Helical minibinder design against a Thalassoglobus PilZ domain-containing protein

A phenylalanine on a strand, followed directly by a run of acidic residues, marked one end of the binding site on this PilZ domain-containing protein from Thalassoglobus. From there the site crossed a largely hydrophobic sheet to a loop bearing two prolines. The structures and all verdicts on binding below came from computation, not from experiment.

Target sequence: MSSSSKSTSETSTPVCRRKGERSPLPVEVKILVAERAISGIVRDVTMDTKGGGHAIGISLMHFEPLSVDSEYVCQTVTQVKQLPGEFKVQVRWCRYFEDEAFVSGGIIQ

Starting 64-residue minibinder: NRKIMFEALLKVLPKMKEKGVSEKKFDKVFEVFREGLKEMKKNPGNSEKIAEFYIKKMEKIIDQ

This is the structural model for those sequences.
Amino acid sequence: MSSSSKSTSETSTPVCRRKGERSPLPVEVKILVAERAISGIVRDVTMDTKGGGHAIGISLMHFEPLSVDSEYVCQTVTQVKQLPGEFKVQVRWCRYFEDEAFVSGGIIQ
Amino acid sequence: NRKIMFEALLKVLPKMKEKGVSEKKFDKVFEVFREGLKEMKKNPGNSEKIAEFYIKKMEKIIDQ
């Protein structure tokens, strides 16, 4: 009977990092809605951990609702390394925050 | 009105980015911003004083 002694082959490997890393990124953006630009704020991004340093998810605050499953072009007002100057977000959820403010989350395309 | 409170938030964003606030402080700043939105809705005639008060409150959290 062969038995391995005390192996500790640790765990299954850490391949299950699907969530990406979420980090605060408090910067102003413009969100293009039907030929208008509305002001908003990026709150945080989820970074792809496979090395490129590219954001793959995003949370935004804005002052009119956005449609879930729609895509919107966004333009950063301040240059930051985590985001290109212009990018597209597919909105996955949109929730009321307070007064006329909303928060959305989405996937950067 | 909401533009004034939004601009107050925009004034504190560079400070949050510069200081590199934790996720907990970041969330707390946004909760203070929510309080400011509520107060400004209740007292629209005092909007500049309300914004100034909430800018200082958010900055205090950022500086802790």

The binder's first helix lay along target Pro26, Glu28, Ile41 and Phe63, and its second ran from target Pro24 past Arg43 and Met61 to Phe97 and Glu98. Each trial mutated the template, meaning the best design so far, and was compared with it. Mutated residues belong to the binder, and their contact partners to the target.

Trial 1 made E23M in the second helix, where binder Glu23 only grazed target Arg22 and Pro24. The result was a predicted gain, and the variant became the template. Met23 settled against Arg22, Ser23, Pro24 and Asp44, while binder Asp27 formed a salt bridge with Arg22. A flexible nonpolar chain probably covered this loop better, and it removed a negative charge near Asp44.

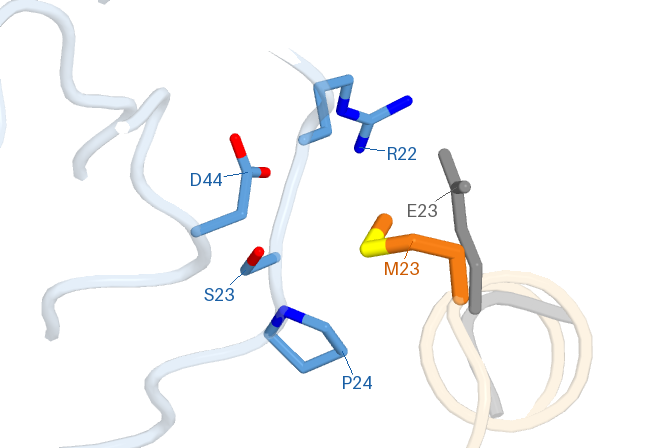
E23M beside target Arg22, Ser23, Pro24 and Asp44, with the old side chain gray, the new one orange and target residues blue. Throughout, dashed lines are the polar contacts of just the one model drawn; the description keeps to bonds found in a majority of the models.

Trial 2 combined S22W and L37R. Binder Ser22, in the loop between the helices, brushed target Pro24, and Leu37, in the second helix, rested on Phe97 and Glu98. The pair was predicted to be severely damaging. The variant could not be placed reliably on the target, so no contacts were available to explain the loss.

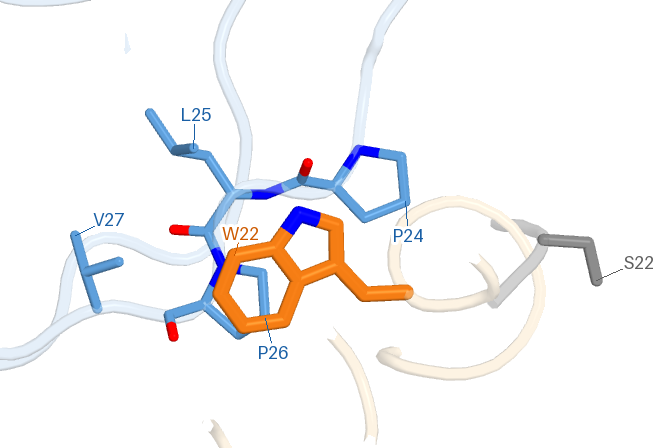
S22W, with the variant overlaid on the earlier design's pose, near target Pro24, Leu25, Pro26 and Val27.

Trial 3 made R2K and K17R in the first helix. Binder Arg2 touched target Phe63 and formed a salt bridge with Glu100, while Lys17 lay against Pro26 and Val27. This was a better predicted binder and became the template. Lys2 kept the salt bridge, and Arg17 added a hydrogen bond to the Pro26 backbone. That bond may explain the gain, although neither mutation was tested alone.

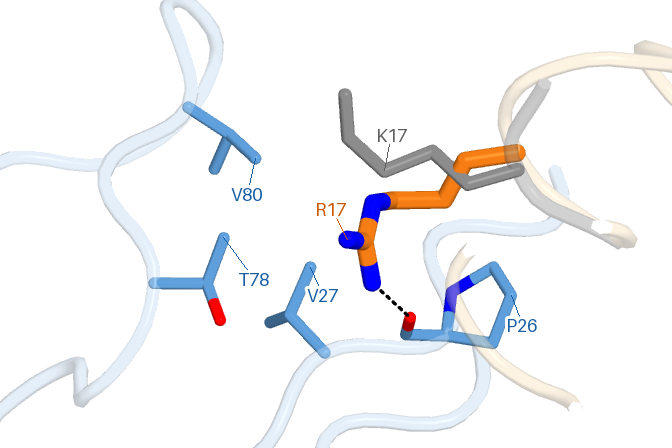
K17R with target Pro26, Val27, Thr78 and Val80.

Trial 4 paired K2P with L37Y, replacing the binder's salt bridge partner for target Glu100 and its leucine on Phe97 and Glu98. A large predicted loss followed. Pro2 only skimmed Asp99, and Tyr37 met Glu98 and Asp99 but not Phe97. Losing either the charge pair or the nonpolar contact could have contributed.

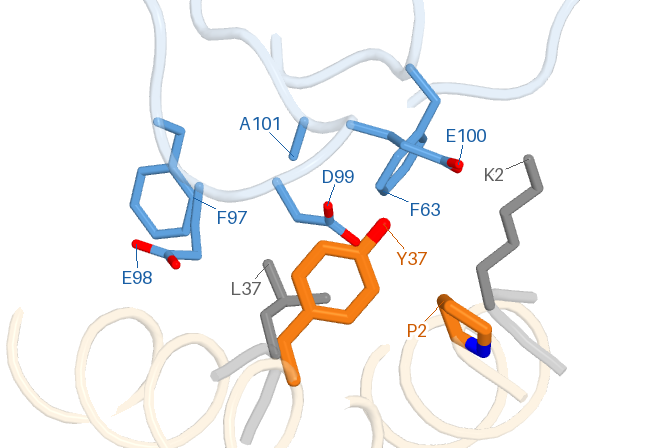
L37Y and K2P with target Phe63, Phe97, Glu98, Asp99, Glu100 and Ala101.

Trial 5 made K41H in the second helix, where binder Lys41 scarcely reached target Asp99. It was predicted to be neutral and was not kept. His41 hydrogen-bonded to Asp99, while binder Phe33 lost touch with Phe63. A polar contact at the rim may be worth little when water can serve equally well.

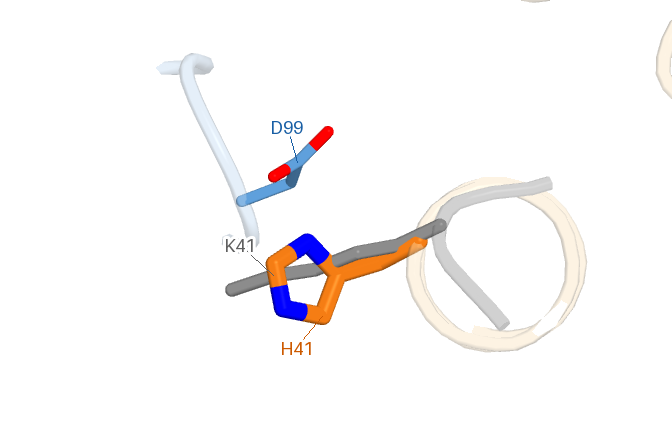
K41H with target Asp99.

Trial 6 combined F30Y and L37Y. Binder Phe30, in the second helix, lay on target Arg43 and Met61, and Leu37 on Phe97 and Glu98. The variant was a far poorer predicted binder. Tyr30 retained only Met61, and Tyr37 shifted to Asp99 and a hydrogen bond with Glu100. Binder Phe33 also lost Phe97, and Arg34 lost its hydrogen bond to that residue's backbone. New salt bridges to Glu98 and Asp99 apparently could not compensate.

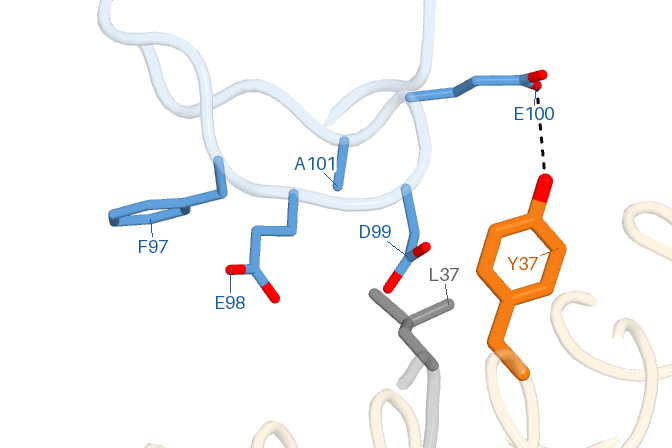
L37Y with target Phe97, Glu98, Asp99, Glu100 and Ala101.

Trial 7 made L37K alone, again replacing the binder leucine on target Phe97 and Glu98. The mutation was predicted to be deleterious. Lys37 left both residues for salt bridges with Asp99 and Glu100, and binder Lys2 lost its own bridge to Glu100. Leucine's compact nonpolar fit seemed more valuable than charge pairing with the exposed loop.

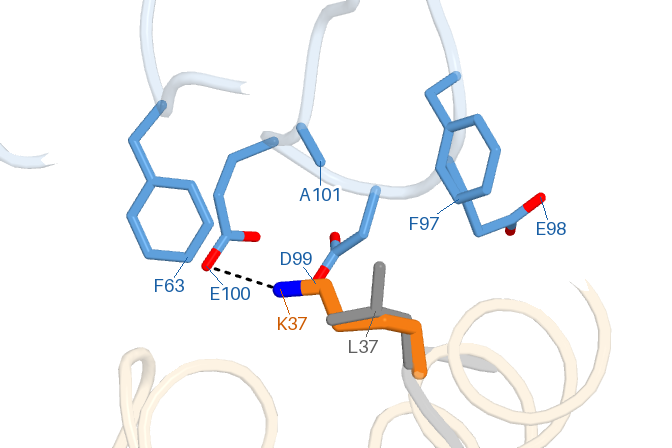
L37K with target Phe63, Phe97, Glu98, Asp99, Glu100 and Ala101.

Trial 8 made F30Y and L37F, changing the binder's contacts with target Arg43 and Met61 and with Phe97 and Glu98, respectively. The predicted loss was large. Tyr30 kept both partners, whereas Phe37 touched Phe63, Glu98, Asp99 and Ala101 but missed Phe97. Shape may therefore matter at position 37 as well as hydrophobicity, though F30Y could share the blame.

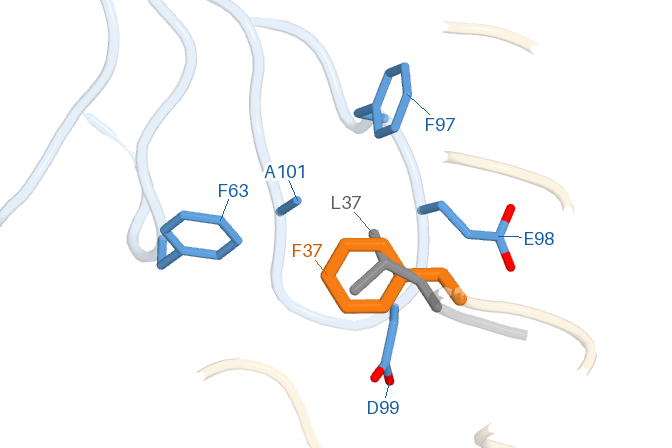
L37F with target Phe63, Phe97, Glu98, Asp99 and Ala101.

Trial 9 joined M23F to F30I. In the template, binder Met23 touched target Arg22 and Pro24, and Phe30 covered Arg43 and Met61. Together they were predicted to be damaging. Phe23 spread across Arg22, Ser23, Pro24 and Asp44, while Ile30 kept Met61 and traded Arg43 for Phe97. Leaving Arg43 or putting a rigid ring on the loop might have been costly.

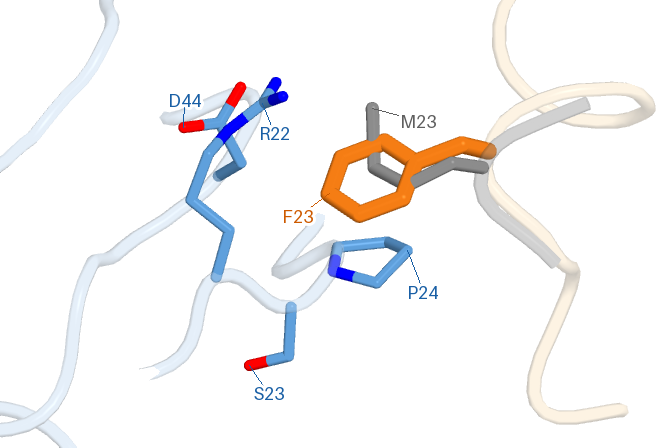
M23F with target Arg22, Ser23, Pro24 and Asp44.

Trial 10 made L10A and F33H. Binder Leu10, in the first helix, sat on target Glu28 and Ile41, and Phe33, in the second, on Met61, Phe63 and Phe97. This proved a much poorer predicted binder. Ala10 hardly reached its partners, and His33 made only faint contact with Met61 and Phe97. The smaller and more polar replacements probably left the hydrophobic middle of the site poorly covered.

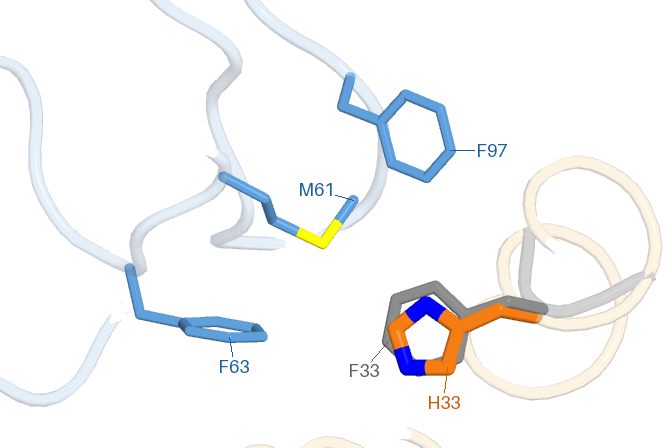
F33H with target Met61, Phe63 and Phe97.

Trial 11 made L13A and F26S. Binder Leu13, in the first helix, touched target Pro26, Val27 and Ile41, and Phe26, in the second, touched Pro24, Pro26 and Arg43. The pair was predicted to be advantageous and was carried into the template. Ala13 kept only Pro26 and Ser26 only Pro24, while binder Val21 gained contact with Pro24. Less bulk may have let the binder settle against the proline loop, but the contacts, mostly losses, did not clearly explain the result.

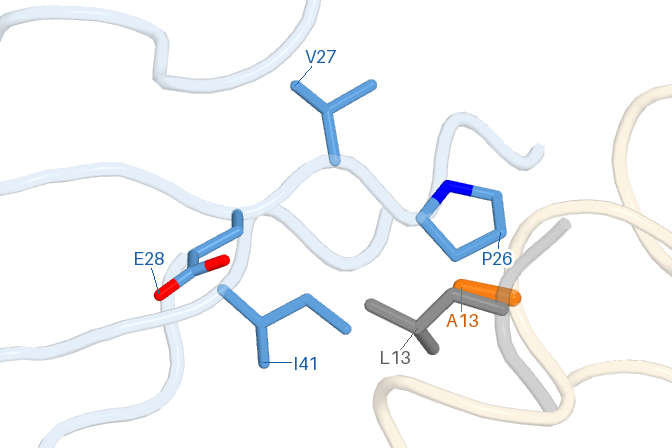
L13A with target Pro26, Val27, Glu28 and Ile41.

Trial 12 combined A13K and R34I. Binder Ala13 touched target Pro26, and Arg34, in the second helix, lay along Phe97 and Glu98 and hydrogen-bonded to the Phe97 backbone. The outcome was a predicted loss. Lys13 still met Pro26, and Ile34 touched Phe97, Glu98 and Glu100 without that bond. Binder Lys2 lost its salt bridge and binder Asp27 came close to the like-charged Asp44, so the cost may have been partly electrostatic.

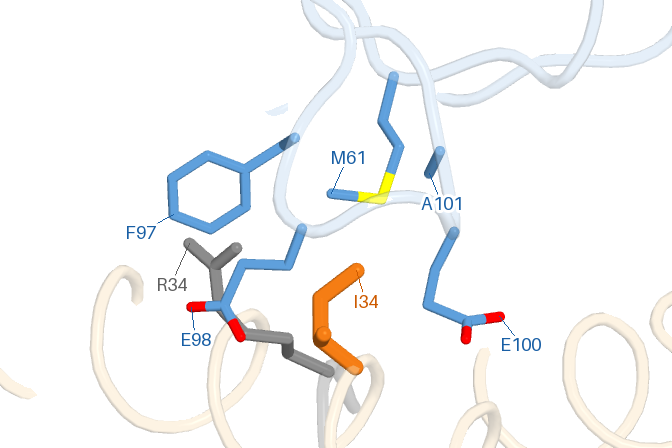
R34I with target Met61, Phe97, Glu98, Glu100 and Ala101.

Trial 13 made L10F and R34E, replacing the binder leucine on target Glu28 and Ile41 and the arginine on Phe97 and Glu98. This was predicted to be strongly deleterious. Phe10 added contact with Gly40, binder Phe6 moved off Gly40 and Ile41, and Lys2 lost its salt bridge. Glu34 retained only Phe97. Crowding by the new ring and repulsion from the acidic stretch were both plausible causes.

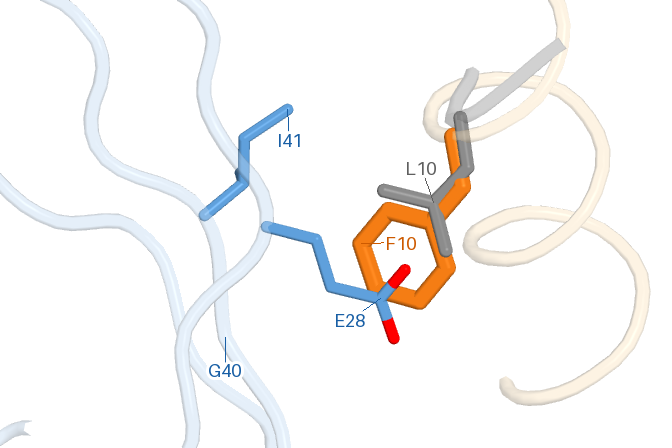
L10F with target Glu28, Gly40 and Ile41.

Trial 14 paired S22V with F30E. Binder Ser22 brushed target Pro24, and Phe30 lay on Arg43 and Met61. The pair was predicted to be tolerated, with no gain, and the template stood. Val22 remained peripheral, while Glu30 formed a salt bridge with Arg43 that may have offset the lost aromatic packing.

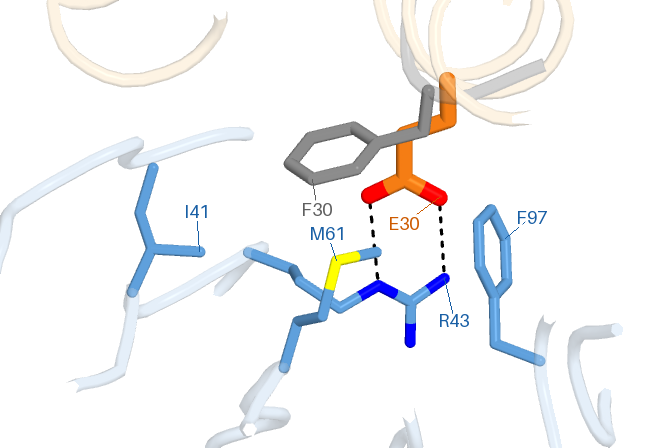
F30E with target Ile41, Arg43, Met61 and Phe97.

Trial 15 made R34A alone, removing the binder side chain that lay along target Phe97 and Glu98. Predicted binding was about the same, and the mutation was not kept. Ala34 touched both residues without the backbone hydrogen bond, which therefore seemed dispensable. Binder Phe33 and Leu37 also lost Phe97 while gaining Phe63 and Asp99, respectively, so losing Phe97 contacts could not by itself account for the earlier losses.

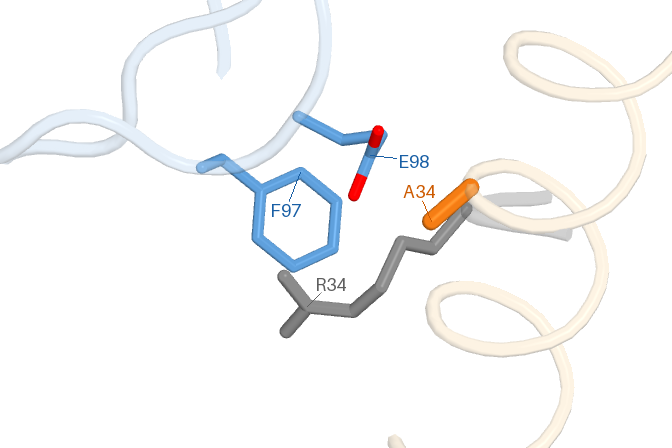
R34A with target Phe97 and Glu98.

Trial 16 made S22E at the binder loop position that grazed target Pro24. It was predicted to be neutral and was set aside. Glu22 was just as marginal a contact, suggesting that this position mostly faced solvent.

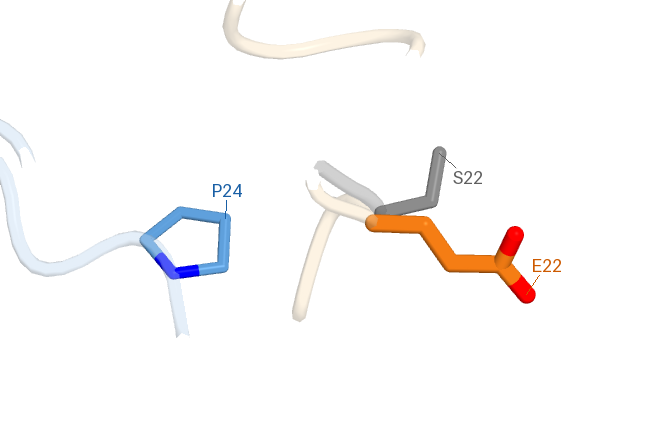
S22E with target Pro24.

Trial 17 combined R34N and K41W. Binder Arg34 engaged target Phe97 and Glu98, and Lys41 was at the fringe of Asp99. The variant was a poorer predicted binder. Asn34 kept both partners without the hydrogen bond, and Trp41 only skimmed Glu100. The surrounding shifts resembled those of the neutral R34A, so the contacts did not explain the loss.

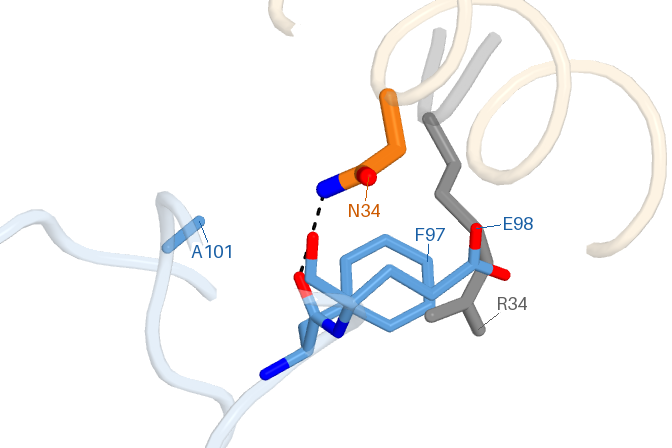
R34N with target Phe97, Glu98 and Ala101.

The best design overall came from trial 11 and carried R2K, L13A, K17R, E23M and F26S. It was a far better predicted binder than the start, with a confidently modelled interface.

Final sequence: NKKIMFEALLKVAPKMREKGVSMKKSDKVFEVFREGLKEMKKNPGNSEKIAEFYIKKMEKIIDQ

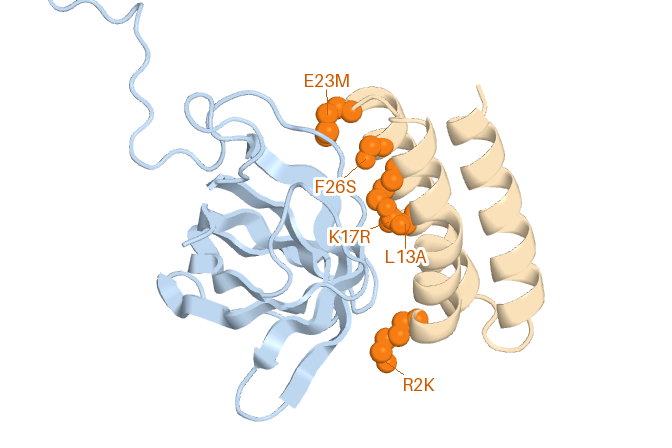
The whole final complex, with the target pale blue, the binder pale orange and side chains that differ from the start as orange spheres.

The predictions favored a binder that covered the target's sheet with nonpolar side chains: Phe6, Leu9 and Leu10 around target Ile41, and Phe33 and Leu37 at target Phe97. At the proline loop they favored Met23, the small pair Ala13 and Ser26, and Arg17 reaching the Pro26 backbone. A positive residue at binder position 2 paired with target Glu100. Position 30 accepted phenylalanine or glutamate opposite target Arg43, position 34 arginine or alanine, and position 22 serine, valine or glutamate.

The clearest thing to avoid was replacing binder Leu37. Every variant that did so was a predicted loss, although only lysine was tested alone. Paired mutations also cautioned against resizing Leu10, making Phe33 polar or placing an acid at position 34. Extra polar contacts with the target's acidic loop brought no predicted gain.